User: How can a binder grip a site where small alanines lie among long, charged side chains and a tryptophan? The target is a bacterial L-rhamnose mutarotase.

Target sequence: MKRYCLALDLHDNPELVAQYEHWHKPENFRPEIKQSILEAGITNMEIYRFGTRLFMIMDTDDNFSFERKAAMDAANPQVQDWENFVWQFQKPVPGAKAGEKWTLMDNIFKL

Starting 79-residue minibinder: SKEMIIKILKKILKYLAKKLKKLLEQLSKTEKKIEKNKGKKTKELKKDEKKEKELDKEIAFYVKLFQFFRQLMNELADQ

Predicted complex (target, then binder):
Amino acid sequence: MKRYCLALDLHDNPELVAQYEHWHKPENFRPEIKQSILEAGITNMEIYRFGTRLFMIMDTDDNFSFERKAAMDAANPQVQDWENFVWQFQKPVPGAKAGEKWTLMDNIFKL
Amino acid sequence: SKEMIIKILKKILKYLAKKLKKLLEQLSKTEKKIEKNKGKKTKELKKDEKKEKELDKEIAFYVKLFQFFRQLMNELADQ
């Protein structure tokens, strides 16, 4: 079991923030996207919002690979459609590398 | 034109997505062989494990190309 924490921003527009949250409610979330996440070896995923900052925590099996997930996503038209759709709400955090949406965070302390 | 360049970039991305799909299928087949052959002849298992590593490297290369062209298309569309 591995844990990763990632950051992403939303545009500072209350209507867009509300739409982003609407599409992530369980009843509105696309089942094919949930399937793609589980197929990649992600066993749990939660997204938290504070203002326009998002925080994702995800747990994966030991075989999970960010590069393999990126390849699976690129090869999946349903994932590409979802990624294109949510881009209107999202912006990279300051300091994100070129081409990143979700930026992996460093673990700087563990009790 | 901008619209023409975006159309070309979409075709490139579609090609890269197809390439990645084929590579992922090959990877899945190789991983199934590795799982079936656990505890058997080490030479065959080692050959399949080498193929898995080579496929991962090739996949990583095409993922980087896909991400590069997708970012270029997004930046052009945002202008």

Reply: It has to cover nonpolar surface while leaving charged groups access to water or a partner. All structures and binding outcomes here are computational estimates, and none has been measured. Each round makes swaps in the parent sequence, the best binder so far.

User: What do D to E at position 56 and D to N at position 78 do?

Reply: Both sit in the binder's second helix, where D56 forms a salt bridge with target R68 and D78 grazes target W87. Predicted binding is about the same, so the parent stays. E56 loses the bridge and N78 still grazes W87, suggesting that this bridge is dispensable here.

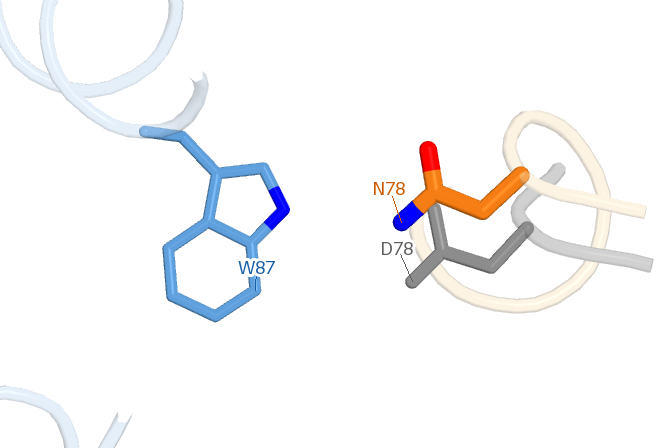
D to N at position 78 beside target W87, with the old side chain gray, the new one orange and the target blue. Here and below, any dashes link polar atoms that lie close in one sampled model; the text goes by what most predictions agree on, which may be fewer bonds.

User: And D to A at position 78?

Reply: Giving up the aspartate's light touch on target W87 is expected to make little difference. A78 has no lasting contact, and binder Q71 leaves target A98, so neither contact seems to matter much.

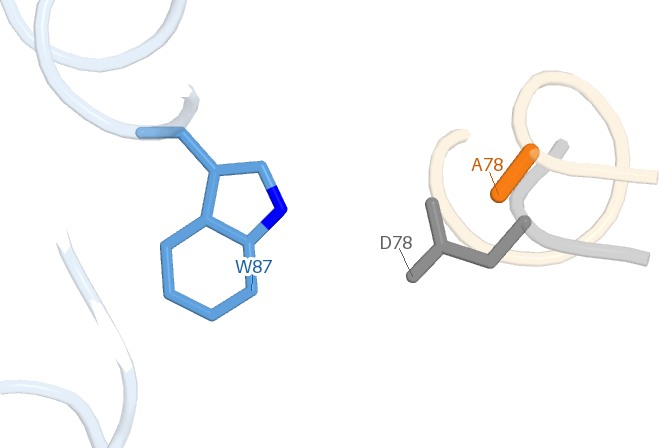
D to A at position 78, near target W87.

User: What about L to K at position 20 with V to S at position 63?

Reply: L20, in the first helix, rests on target A71, while V63, in the second, covers target A70 and A71. The pair is expected to hurt badly. No reliable bound arrangement emerges, plausibly because polar groups are poor partners for alanine methyls, though this round cannot separate the swaps.

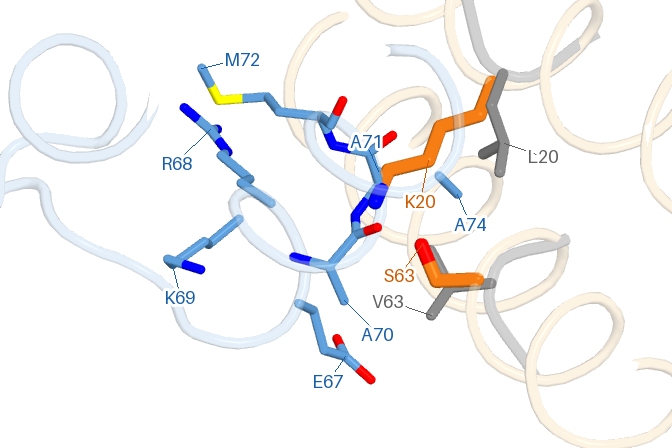
L to K at position 20 and V to S at position 63, laid onto the parent's pose by target E67 through M72 and A74.

User: How does D to I at position 78 fare?

Reply: The aspartate only brushes target W87, and replacing it is expected to be neutral. I78 lies against the ring, but binder Q71 loses target A98 and its hydrogen bond to the target G99 backbone, perhaps cancelling the gain.

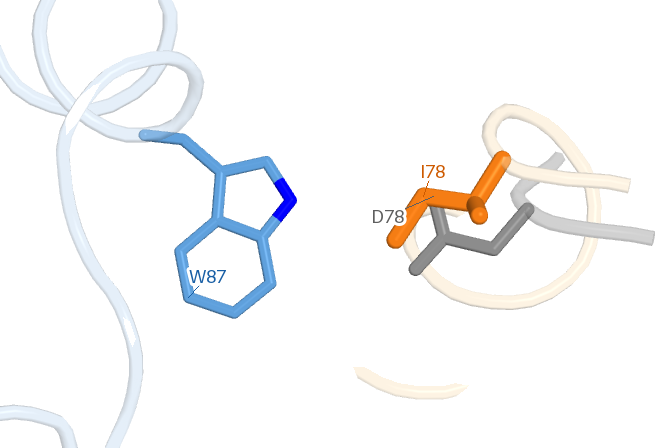
D to I at position 78, near target W87.

User: What of E to Y at position 31 with V to I at position 63?

Reply: Binder E31 forms a salt bridge from the first helix to target R68, and V63 covers target A70 and A71. This round is expected to hurt. Y31 finds no steady partner, while I63 keeps both alanines and adds target E67. The missing charge pair is a likely cause, though the bulkier isoleucine could contribute.

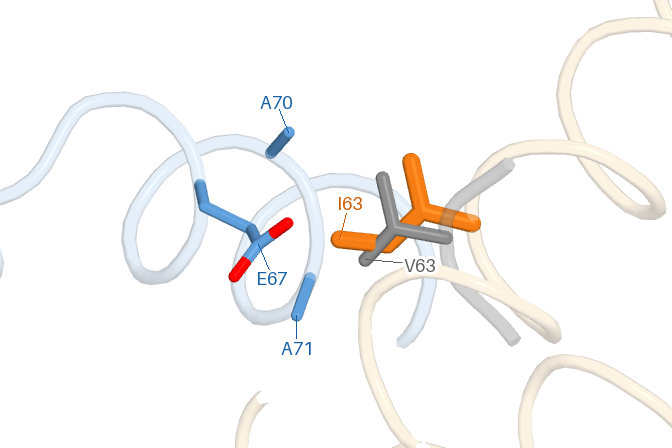
V to I at position 63, with target E67, A70 and A71.

User: And F to L at position 66?

Reply: Binder F66 spans target A74 and Q80 from the second helix. The swap is expected to hurt greatly. L66 reaches only A74, and the interface shifts: binder A17 and L20 meet target A75, and binder R70 bonds to the target A74 backbone, while binder V63 loses target A70 and binder Q71 loses its A98 contact and G99 hydrogen bond on the target. The broad ring may set how the binder sits.

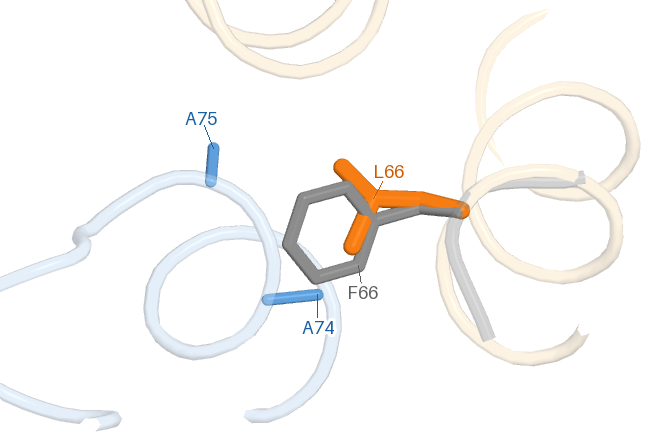
F to L at position 66 by target A74 and A75, with the old binder laid onto the new pose.

User: What happens with A to W at position 17 and L to Q at position 27?

Reply: In the first helix, A17 skims target A74 and A75, and L27 leans on target R68. Together the swaps are expected to hurt severely, leaving no dependable pose. Tryptophan may crowd the surface, or glutamine may suit the arginine's hydrocarbon stem poorly.

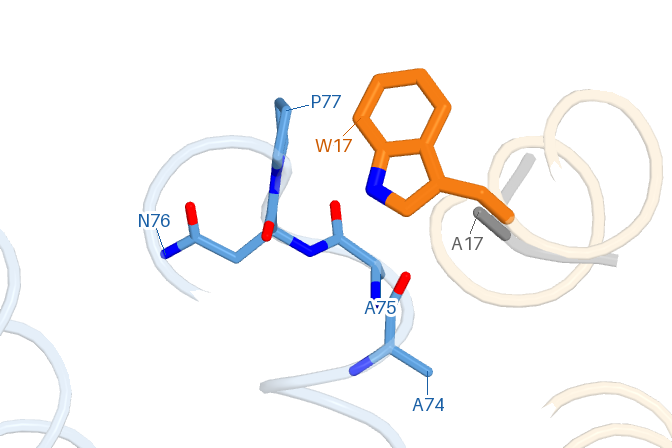
A to W at position 17, with target A74, A75, N76 and P77.

User: What about L to I at position 27?

Reply: Changing this leucine against target R68 is expected to help, and the variant becomes the parent sequence. I27 touches the same arginine, so the contacts don't explain the gain. Branching nearer the backbone may fit more snugly.

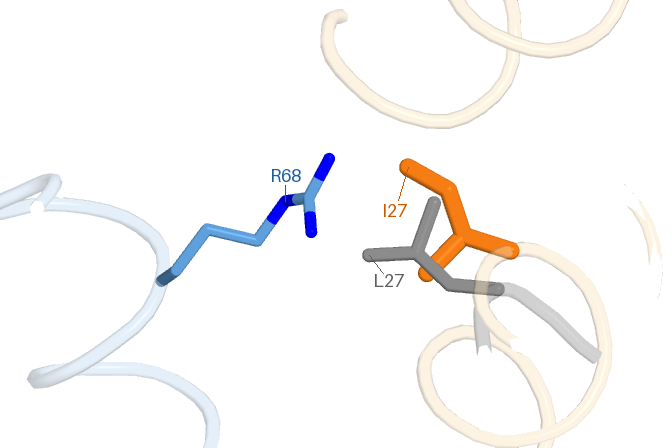
L to I at position 27, beside target R68.

User: And M to K at position 73?

Reply: M73, in the second helix, has no stable target contact. The swap is expected to help and is carried forward. K73 just reaches target N84, while binder R70 gives up target Q80 and E83 and moves away from target K101. Less repulsion between R70 and K101, both positive, might explain the benefit.

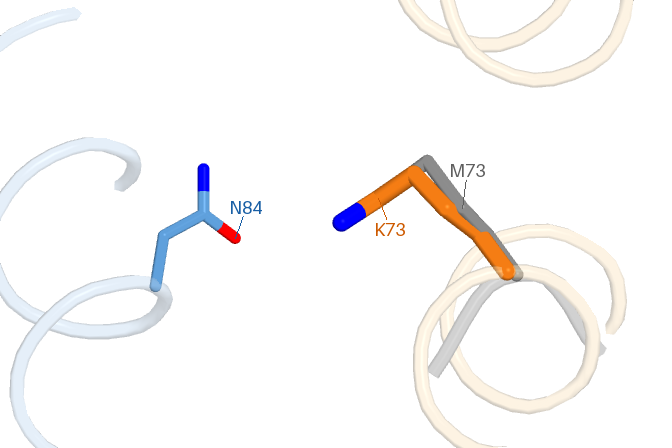
M to K at position 73, near target N84.

User: What does N to G at position 37 do?

Reply: N37 lies in the first helix, off the interface. Binding is expected to stay level, and the swap is dropped. G37 also contacts nothing on the target, and a new hydrogen bond from binder R70 to the target G99 backbone brings no evident benefit.

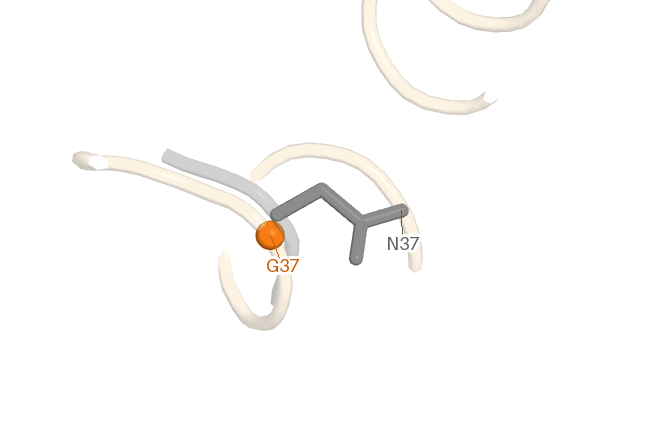
N to G at position 37, with no target residue close enough to draw.

User: How about D to Y at position 56 with N to D at position 74?

Reply: Binder D56 pairs with target R68, and N74, in the second helix, rests on target W87. The combination is expected to hurt. Both new residues touch the same partners, but Y56 cannot form a salt bridge, binder I27 loses R68, and binder R70 returns to target Q80 and E83, close to K101. Disturbed packing or renewed repulsion could be responsible, and neither swap is tested alone.

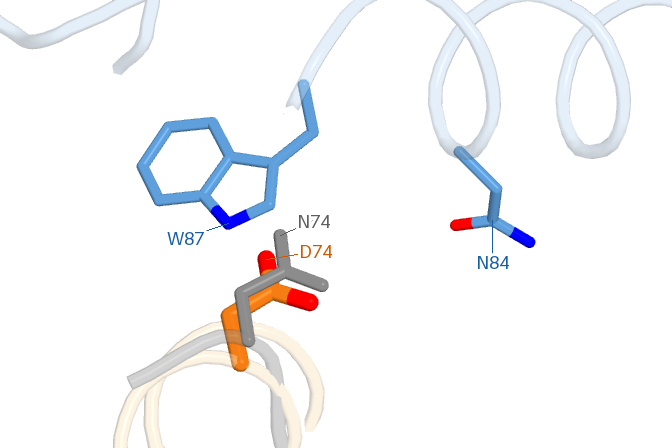
N to D at position 74, with target N84 and W87.

User: And L to Y at position 24?

Reply: From the first helix, L24 covers target A71 and M72. Tyrosine is expected to hurt. It keeps M72 but loses A71, and binder Q71 leaves target A98. New contacts elsewhere with target E67, A75 and Q80 apparently don't compensate, so a compact aliphatic group probably fits better than a long, flat ring.

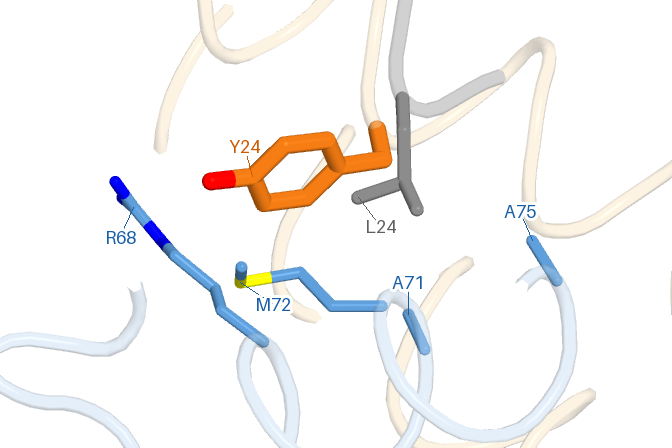
L to Y at position 24, among target R68, A71, M72 and A75.

User: What comes of A to R at position 60?

Reply: A60, in the second helix, scarcely reaches target E67. The expected effect is negligible, so the parent stands. R60 lies along E67 and forms a salt bridge, but binder L20 slips off target A71, possibly an even trade.

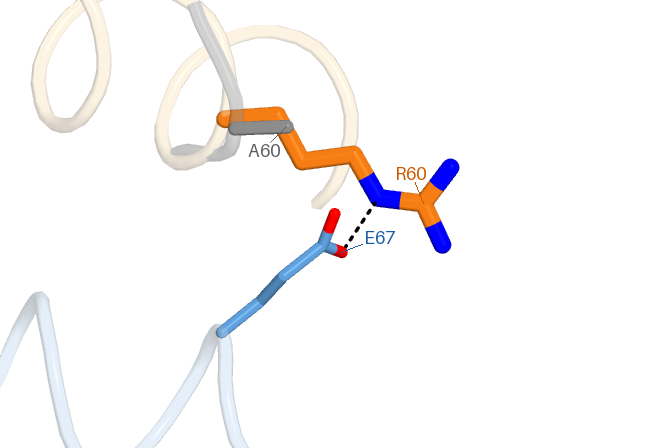
A to R at position 60, beside target E67.

User: What about L to K at position 20 alone?

Reply: The leucine sits on target A71, and this swap is expected to hurt sharply. No trustworthy pose remains, as when it was paired with serine at position 63. Lysine alone is thus enough, probably because its charge must shed water against a methyl group that offers nothing in return.

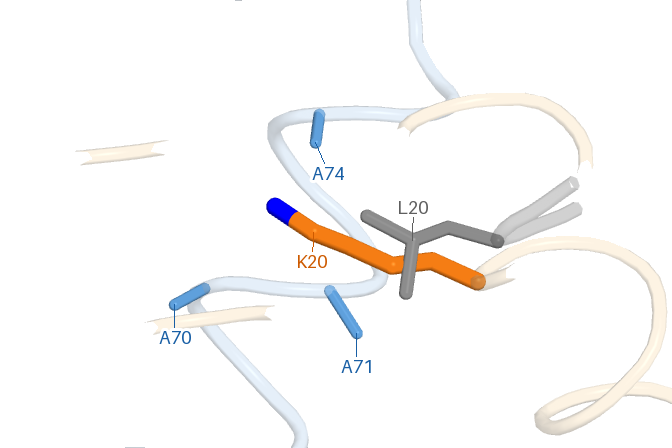
L to K at position 20, with target A70, A71 and A74.

User: And E to Q at position 31?

Reply: Binder E31 makes a salt bridge with target R68. Neutralizing it is expected to hurt. Q31 is nearly the same size yet only grazes R68, which points to charge as the useful feature and fits the earlier tyrosine round.

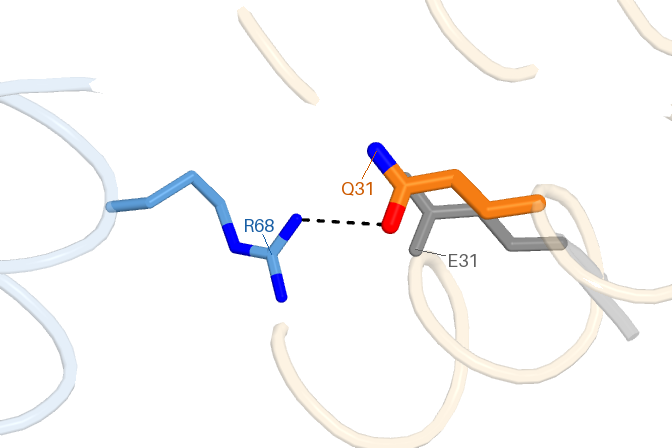
E to Q at position 31, beside target R68.

User: What do Q to A at position 67 and N to W at position 74 do?

Reply: In the second helix, Q67 touches target G99 and N74 touches target W87. The pair is expected to help, and both are kept. A67 retains G99, while W74 spreads over target E83, N84, W87 and K101 and hydrogen-bonds to N84. Binder A60 settles on target E67 and binder R70 regains target Q80 and E83, though binder Q71 loses target A98 and its bond to G99. The broad indole is a plausible cause, but neither swap is isolated.

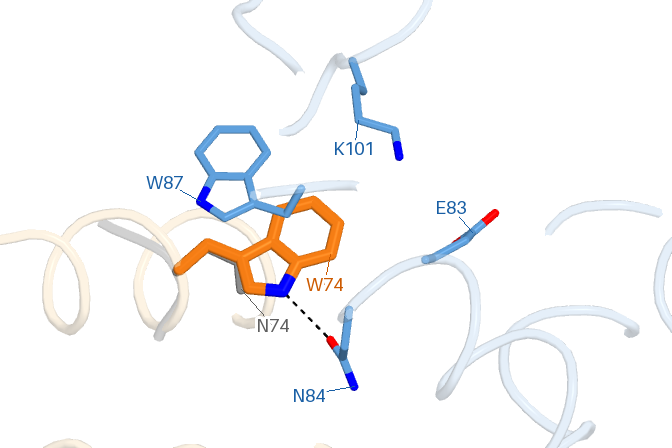
N to W at position 74, among target E83, N84, W87 and K101.

User: Which design is best overall?

Reply: The one carrying I27, A67, K73 and W74, which is predicted to bind far better than the start, with a confidently modelled interface.

Final sequence: SKEMIIKILKKILKYLAKKLKKLLEQISKTEKKIEKNKGKKTKELKKDEKKEKELDKEIAFYVKLFAFFRQLKWELADQ

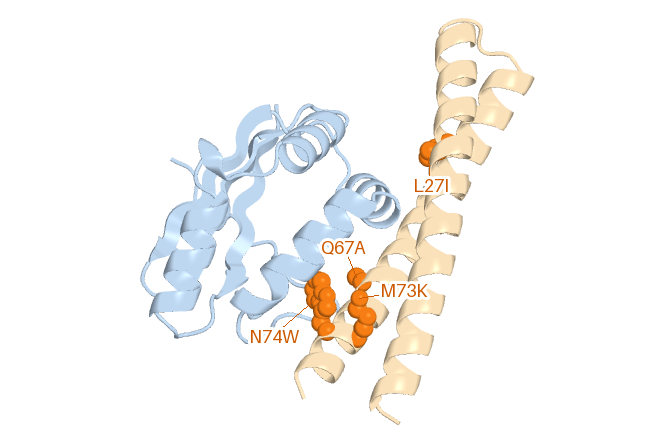
The final complex, with the target pale blue, the binder pale orange and side chains that differ from the start as orange spheres.

User: What does this target want from a binder?

Reply: The predictions favor a nonpolar core, with binder L20, L24 and V63 over target A70, A71 and M72, and an aromatic F66 across target A74 and Q80. Around target R68, they favor isoleucine at binder position 27 and a negative charge at 31, with binder E52 and D56 adding salt bridges. Toward target N84, W87 and G99, they favor binder K73 and the pairing of W74 with A67, while binder R70 engages target Q80 and E83. Binder positions 37, 60 and 78 tolerate the swaps tried.

The changes to avoid, by these predictions, are lysine at 20 and leucine at 66 above all, along with tryptophan at 17 paired with glutamine at 27. Less costly but still unfavorable are tyrosine at 24, a neutral residue at 31, and tyrosine at 56 paired with aspartate at 74.